# Changing a nanobody against a cyclic nucleotide-binding protein

The target is a cyclic nucleotide-binding protein from Pseudomonadota.

Target sequence: MADSRIKVVTMESSILNLFRYAENTQTFAAGETIFAEGTPGREMYVVLDGSVDIRVRDKTLDVAGPGGIFGEMALIDSSARSATAIAMEDCTLAPVDEKQFLRMVERNPLFSLNVMQVLADRLRRMDSMLSVG

Starting nanobody, numbered sequentially: QVQLQESGGGLVQAGGSLRLSCAVSGSSYIIDIMDWYRQAPGKQRELVASLFTGGKTDYADSVKGRFTITRDNAKNTVYLQMNSLKPEDTAVYYCHASARPEDLIFGRSYYWGQGTQVTVSS

In silico complex, binder last:
């Protein structure tokens, strides 16, 4: 049962397809900090390859694999980084600034649904983490 | 639709161990996160342990070093090994899944088990 679902996620039907020909990519080695909680930032990121551990107060909030996004809060409300992002393996990322974000929503409204779902998931998990303490 | 069924709860003496199981059934889904939560009487439900895609795990501070979350993909089952149990660990334990239907790119759905009681006597 493990992987029939994953083998057929085509580039045409995924967020990765929106970045198929991205020219402005950044790479990070396994274990490298992409950004730290509390530091300034103006970009979000889309994971093109690899996986990213997203941490708040040294707890893992989420893991972003290919097609996943992170860093969206600093883009949306111009705040400092709300989490630390660490490459779990060698990663290739696409940075997205405000202008590119707005253009992507215009070209493909489904991108905005992905961002909103990420926010909702993280809100729920933060609420659970606050209950623990 | 994903269905979760917990088992393995019961009464145990302080200092003892239990292993909880969460059997996962259903079709056409991808599980991104498996969690264990617990709720003691009169308390808010709290996150205890998480297993993320890629094998990353995390734990509440109150259980770190004592509890271990694992997965057996062949049995489609997630476990919570609870060692060095304390009376404060007494609670109903719930399995929780954050999952995506395999035919959708976006949107996680959330599924809860019915819970299993763990009682740790002094």
């Amino acid at each position: 049962m493990a992987d029939s679902r994953i083998k057929v996620v085509t580039m045409e039907s995924s967020i990765l397809n929106l970045f198929r020909y991205a020219e402005n990519t950044q790479t990070f080695a396994a274990g490298e900090t992409i950004f730290a909680e509390g530091t300034p930032g103006r970009e979000m990121y889309v994971v093109l390859d690899g996986s990213v551990d997203i941490r708040v107060r040294d707890k893992t909030l989420d893991v972003a694999g290919p097609g996943g996004i992170f860093g969206e809060m600093a883009l949306i409300d111009s705040s400092a980084r709300s989490a630390t992002a660490i490459a779990m393996e060698d990663c290739t990322l696409a940075p997205v600034d405000e202008k590119q974000f707005l253009r992507m929503v215009e070209r493909n409204p489904l991108f905005s649904l992905n961002v909103m779902q990420v926010l909702a998931d993280r809100l729920r998990r933060m609420d659970s983490m606050l209950s623990v303490g | 639709q994903v269905q979760l069924q917990e088992s393995g709860g019961g009464l145990v003496q302080a200092g003892g161990s239990l292993r909880l199981s969460c059997a996962v059934s259903g079709s056409s889904y991808i599980i991104d996160i498996m969690d264990w939560y617990r709720q003691a009487p009169g308390k808010q439900r709290e996150l205890v342990a998480s297993l993320f895609t890629g094998g990353k795990t995390d734990y509440a501070d109150s259980v770190k070093g004592r509890f271990t979350i694992t997965r057996d993909n062949a049995k489609n089952t997630v476990y919570l090994q609870m060692n060095s149990l304390k009376p404060e660990d007494t609670a109903v334990y719930y399995c929780h899944a954050s999952a995506r239907p395999e035919d959708l790119i976006f949107g996680r759905s959330y599924y809860w088990g019915q819970g299993t009681q763990v009682t740790v006597s002094s």

All structures and binding effects here are computed predictions, not laboratory measurements.

## Trial 1

Q: Is the binder variant with Tyr29Ala, Thr53Val and Arg108Pro a predicted improvement or regression over the template, the best design so far?

A: A large regression, with no reliable docking. Binder Tyr29 and Thr53 have little target contact, but Arg108 in CDR3 forms salt bridges with target Asp62 and Asp121. Proline cannot, making it the likeliest cause.

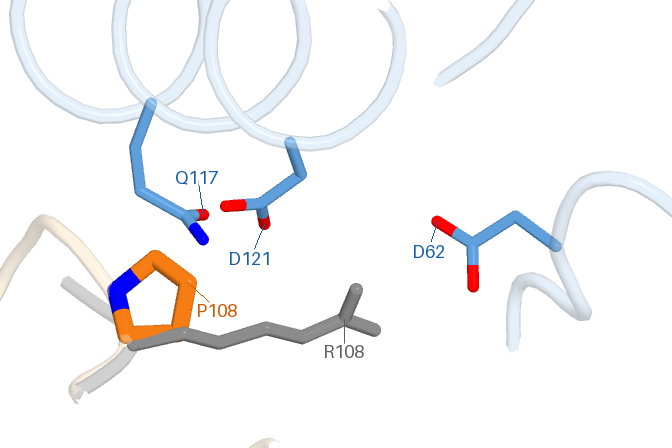
Arg108Pro overlaid on the earlier pose near target Asp62 and Asp121, with the old side chain gray, the new orange and target residues blue. Only one of the repeated predictions is pictured each time, with dashes for its possible hydrogen bonds; the text counts only contacts that most of the models share.

## Trial 2

Q: Do Tyr29Glu and Asp35Thr enhance predicted binding?

A: No, they reduce it sharply, leaving no dependable pose. Tyr29 has no lasting contact, whereas Asp35 in CDR1 pairs with Arg125 on a target helix. Neutral threonine probably costs that attraction.

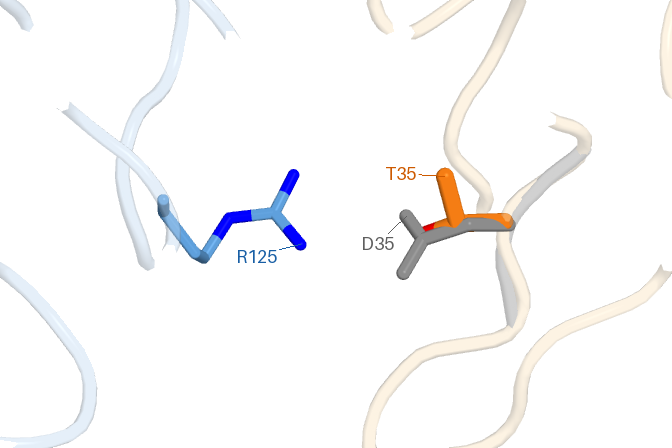
Asp35Thr overlaid on the earlier pose beside target Arg125.

## Trial 3

Q: Are Asp35Tyr and Lys56Arg deleterious to modelled binding?

A: Yes, severely; the placement becomes uncertain. Arginine keeps the charge that CDR2's Lys56 offers target Asp53, near the like-charged Arg55. Tyrosine removes the charge facing target Arg125, plausibly the greater loss.

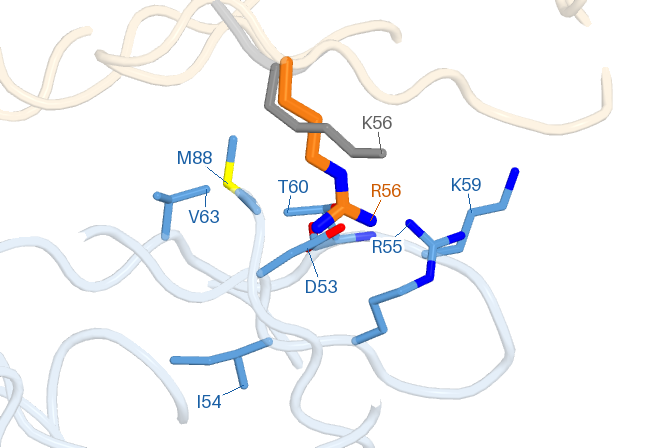
Lys56Arg overlaid on the earlier pose near target Asp53, Arg55 and Thr60.

## Trial 4

Q: Are Tyr29Glu and Phe52His harmful or helpful to the predicted complex?

A: Very harmful; no convincing complex emerges. Phe52 in CDR2 lies against the target's Thr60–Val63 strand and Arg125. Smaller, more polar histidine may cover this patch poorly, though Tyr29Glu could contribute.

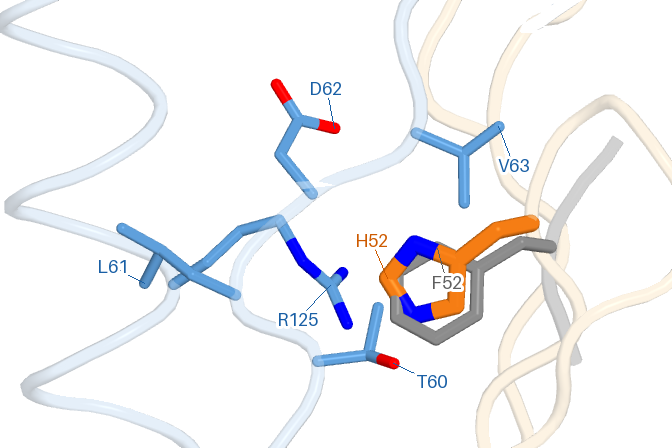
Phe52His with target Thr60 to Val63 and Arg125.

## Trial 5

Q: Would Ile33Val and Glu102Leu be expected to make a weaker binder?

A: Not weaker, just about equivalent, so the template stays. Shortening CDR1's Ile33 loosens its packing against target Arg125, while CDR3 position 102 remains uninvolved. The binder shifts: its Phe106 gains target Leu18 and Phe111, but its Tyr37 loses target Ser128. These exchanges may cancel.

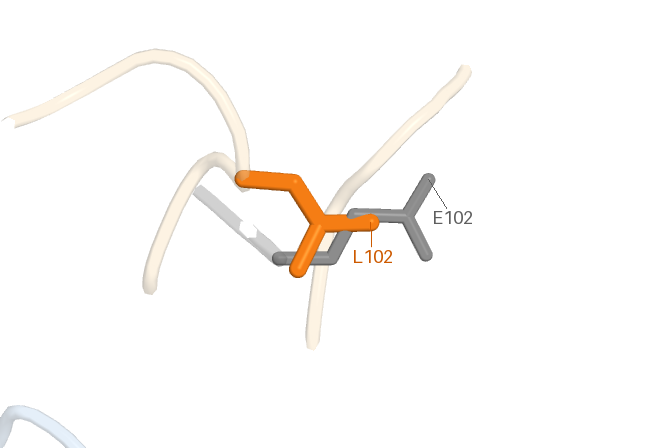
Glu102Leu, with the old binder overlaid on the new pose and no target residue close enough to draw.

## Trial 6

Q: Claim: Ile30Leu with Ser50Leu improves predicted binding. Agree or disagree?

A: Disagree; it is far worse, without a trustworthy pose. CDR1's Ile30 only grazes target Arg5, but CDR2's Ser50 hydrogen-bonds to target Arg125. Leucine lacks the hydroxyl and may crowd that arginine.

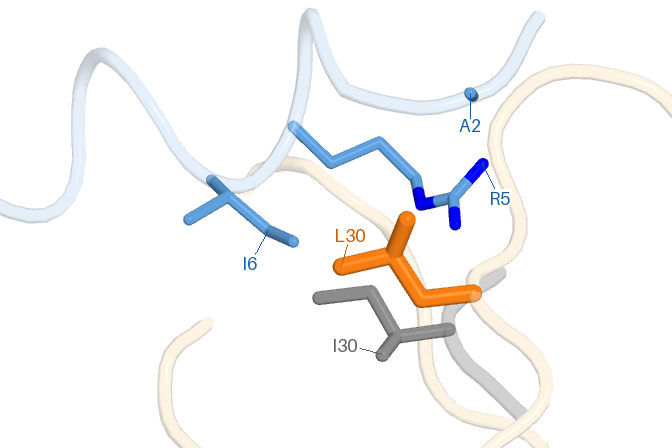
Ile30Leu overlaid on the earlier pose near target Ala2, Arg5 and Ile6.

## Trial 7

Q: Are Tyr29Ser and Phe106Trp a predicted improvement or regression?

A: A large regression, with docking unresolved. CDR3's Phe106 rests on target Leu110 and Asn114, where tryptophan may be too bulky. However, every variant replacing Tyr29 has fared badly, so that residue might matter indirectly.

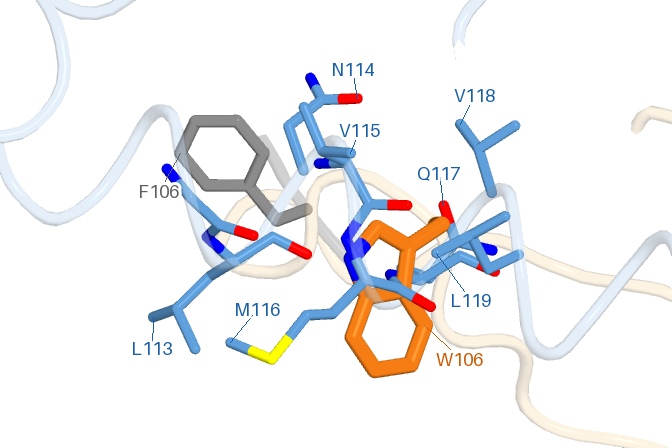
Phe106Trp overlaid on the earlier pose near target Asn114, Gln117 and Val118.

## Trial 8

Q: Do Asp103Ile and Ile105Tyr enhance modelled binding?

A: Yes, and this becomes the template. In CDR3, Ile103 brushes target Thr10 and Met11, where aspartate had no stable contact. Position 105 moves from target Ser13 and Ser14 to Leu110, a hydrophobic partner that may suit the ring. The pose shifts, and the gain comes despite binder Arg108 losing its salt bridge to target Asp121.

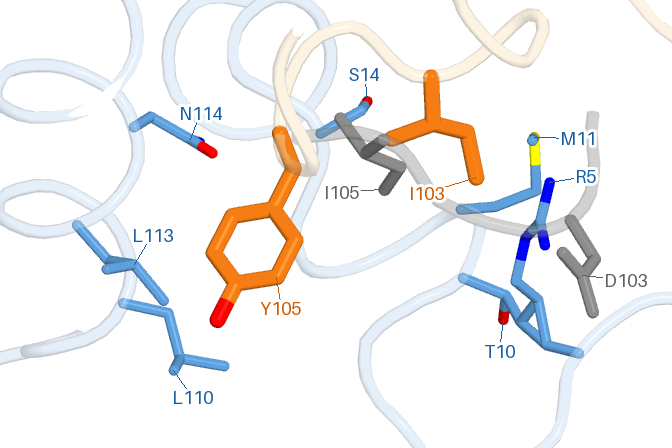
Ile105Tyr and Asp103Ile near target Thr10, Met11, Ser14 and Leu110.

## Trial 9

Q: Are Asp58Asn and Ile103Gly deleterious to predicted binding?

A: No, they are advantageous, and both carry forward. In CDR2, Asn58 gives up aspartate's salt bridge to target Lys59 but keeps the packing there and the hydrogen bond to target Thr60's backbone. Gly103 drops isoleucine's faint contacts.

The binder resettles, its Lys56 packing against target Asp53 and Met88. Target Lys59 loses both a salt bridge with binder Asp61 and an unfavorable neighbor in binder Lys64. Glycine's flexibility might help, but neither change is isolated.

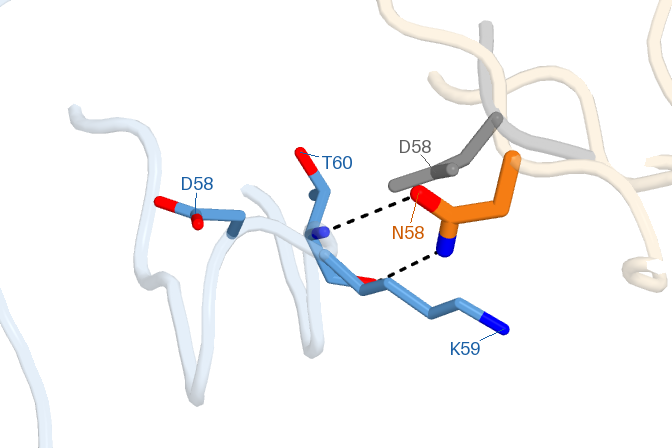
Binder Asp58Asn beside target Asp58, Lys59 and Thr60.

## Trial 10

Q: Are Lys56Pro, Gly107Ala and Tyr110His harmful or helpful to the modelled complex?

A: Helpful, and all enter the template. Pro56 packs against target Thr60, Val63 and Met88. It gives up lysine's salt bridge to target Asp53 but also its likely repulsion from Arg55, so a compact, uncharged ring may fit better.

In CDR3, Ala107 loses glycine's backbone hydrogen bond to target Gln117 and skims Glu12. His110 keeps the hydrogen bond to target Asp121 but no longer packs against Arg124. Binder Arg108 regains its Asp121 salt bridge, and binder Leu104 reaches target Val8. The credit cannot be divided.

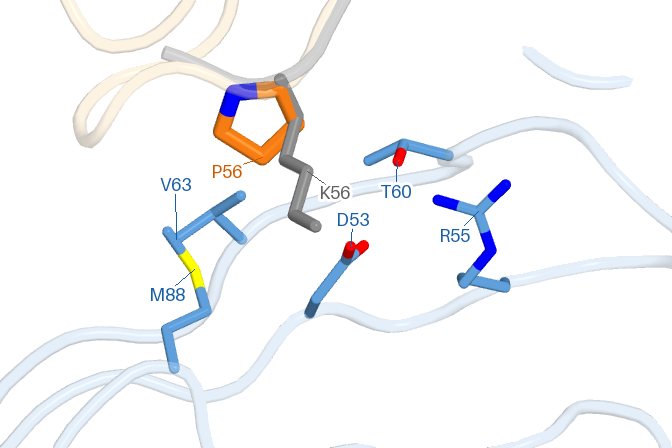
Lys56Pro among target Asp53, Arg55, Thr60, Val63 and Met88.

## Trial 11

Q: Would Asn58His, Tyr105Arg and Phe106His be expected to weaken binding?

A: Yes, greatly. In the template, Tyr105 covers target Leu16, Pro66 and Gly67, Phe106 covers Ile15, Ile69, Asn114 and Val118, and both backbones hydrogen-bond to target Glu12. The polar replacements keep almost none of this, suggesting a preference for hydrophobic packing. His58 also loses the bond to target Thr60, and the pose shifts.

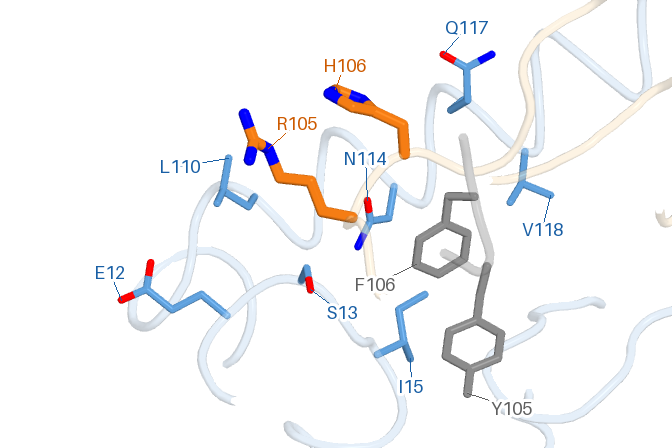
Phe106His and Tyr105Arg near target Glu12, Ile15, Asn114 and Val118.

## Trial 12

Q: Claim: Ser50Gly, Asn58Asp and Tyr59Met together improve predicted binding. Agree or disagree?

A: Disagree; it is much worse, with no credible docking. Aspartate at 58 was tolerated earlier, and binder Tyr59 bonds to target Lys59 through its backbone, which methionine retains. Suspicion therefore falls on losing Ser50's hydroxyl beside target Arg125.

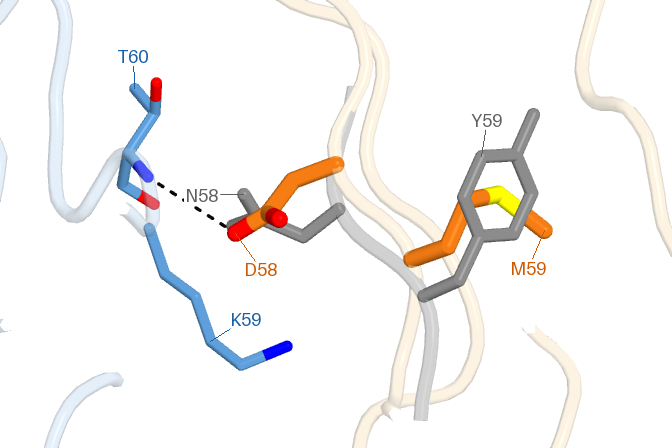
Asn58Asp and Tyr59Met beside target Lys59 and Thr60.

## Trial 13

Q: Are Asp35Asn and Phe52Val a predicted improvement or regression?

A: A large regression; the binder finds no clear placement. Asparagine keeps aspartate's shape without its charge, and valine lacks the ring spanning the target's Thr60–Val63 strand. Both probably loosen the hold on target Arg125.

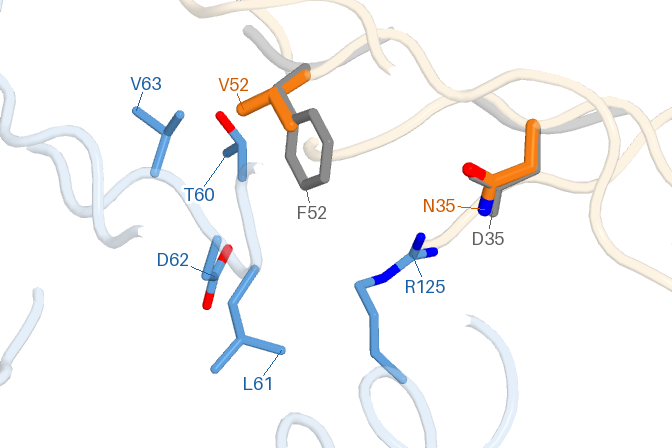
Phe52Val and Asp35Asn overlaid on the earlier pose near target Thr60 to Val63 and Arg125.

## Trial 14

Q: Do Tyr105Glu and Phe106Met enhance modelled binding?

A: No, it is essentially unaltered, and the template stays. Glu105 still lies against target Pro66 and Gly67, and Met106 against Ile69, Asn114 and Val118. The backbone bonds to target Glu12 and binder Arg108's bridge to Asp121 disappear at no evident cost. Neither ring seems essential, perhaps because methionine preserves enough hydrophobic packing.

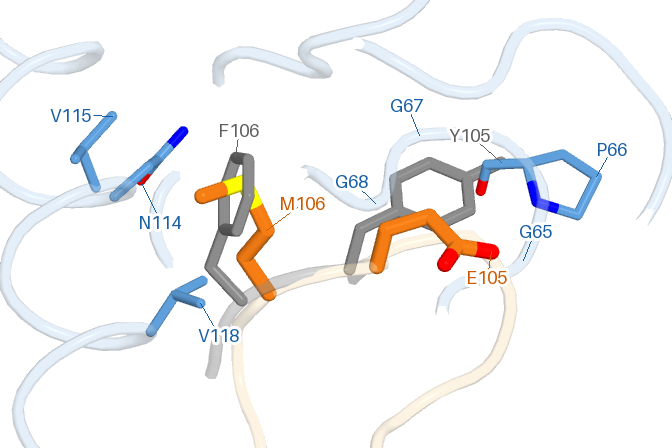
Phe106Met and Tyr105Glu near target Pro66, Gly67, Asn114 and Val118.

## Trial 15

Q: Are Phe52Trp and Leu104Ala deleterious to predicted binding?

A: Yes, deleterious. Trp52 meets the same target residues as phenylalanine, while Ala104 loses leucine's packing on the target helix at Val8, Val9 and Glu12. That loss is the more visible explanation, although tryptophan's bulk may contribute.

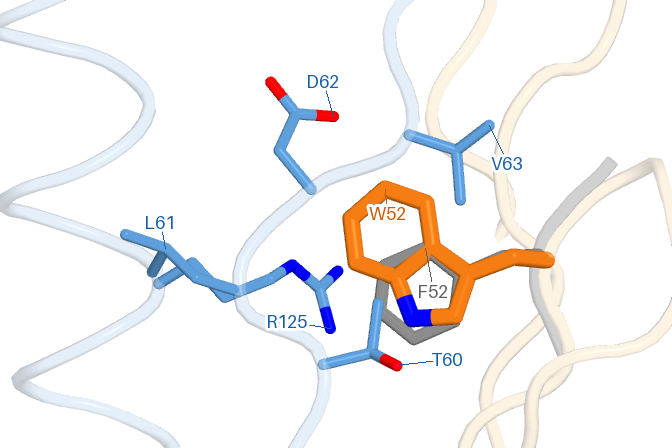
Phe52Trp against target Thr60 to Val63 and Arg125.

## Trial 16

Q: Are Thr53Tyr and Pro56Thr harmful or helpful to the predicted complex?

A: Very harmful. Tyr53 packs against target Ser51 and Val63, where threonine had only glancing contact, but Thr56 keeps just Thr60, losing Val63 and Met88. The pose shifts and binder Asn58 loses its packing, so the larger tyrosine may displace CDR2.

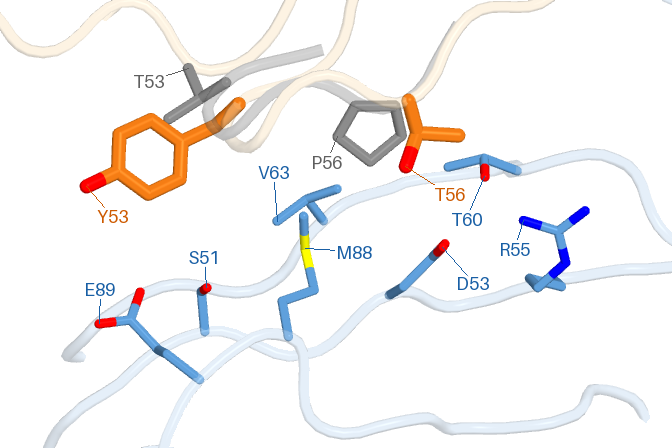
Pro56Thr and Thr53Tyr near target Ser51, Thr60, Val63 and Met88.

## Trial 17

Q: Would Asp35Gln and Asn58Tyr be expected to make a weaker binder?

A: Yes, far weaker, with no reliable pose. Glutamine cannot replace the salt bridge to target Arg125, and tyrosine may be too large where Asn58 meets target Lys59 and Thr60.

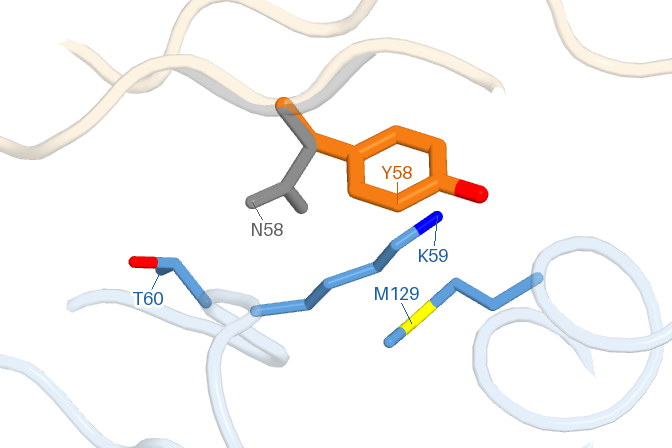
Asn58Tyr overlaid on the earlier pose near target Lys59, Thr60 and Met129.

## Trial 18

Q: Claim: Pro56Val with Ala107Gly improves predicted binding. Agree or disagree?

A: Disagree; it is worse. Gly107 merely trades a light touch on target Glu12 for one on Gln117. Val56, like threonine, keeps target Thr60 but loses Val63 and Met88, suggesting that proline's shape matters beyond its hydrophobicity.

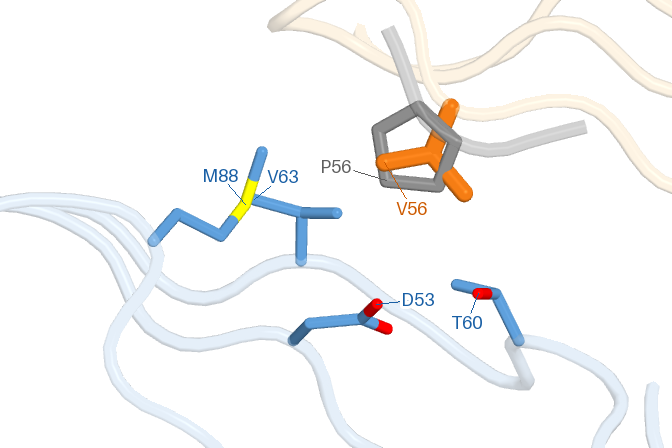
Pro56Val near target Asp53, Thr60, Val63 and Met88.

## The resulting design

The best design comes from trial 10 and is predicted to bind far better than the start, with a confidently modelled interface. It carries Lys56Pro, Asp58Asn, Asp103Gly, Ile105Tyr, Gly107Ala and Tyr110His.

Final sequence: QVQLQESGGGLVQAGGSLRLSCAVSGSSYIIDIMDWYRQAPGKQRELVASLFTGGPTNYADSVKGRFTITRDNAKNTVYLQMNSLKPEDTAVYYCHASARPEGLYFARSHYWGQGTQVTVSS

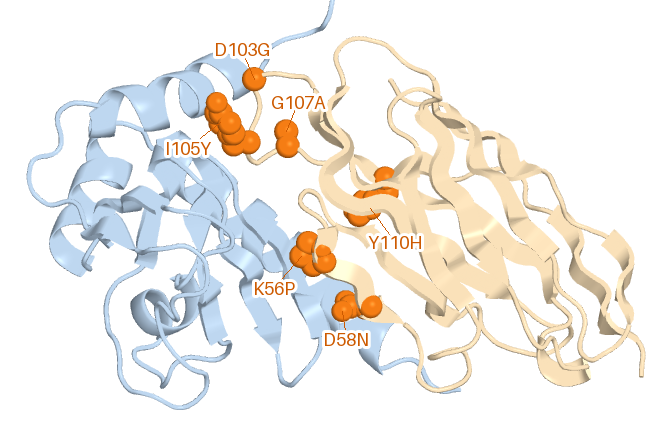
The whole final complex, with the target pale blue, the binder pale orange and side chains that differ from the start as orange spheres.

## What this target wants

Because changes came in groups, these preferences are inferences. Around target Arg125, the predictions favor a negative charge at binder 35, a small hydroxyl at 50 and phenylalanine at 52, which also covers the neighboring strand. Along that strand, they favor proline at binder 56 and asparagine at 58.

In CDR3, they favor leucine at 104 and a hydrophobic side chain such as phenylalanine or methionine at 106, while 105 accepts tyrosine or glutamate. Binder Arg108 and His110 supply charge and hydrogen bonding to the acidic patch formed by target Asp62 and Asp121.

The predictions argue against neutralizing binder Asp35, removing Ser50's hydroxyl, shrinking Phe52 or Leu104, placing bulky rings at 53 or 58, and putting histidine or tryptophan at 106.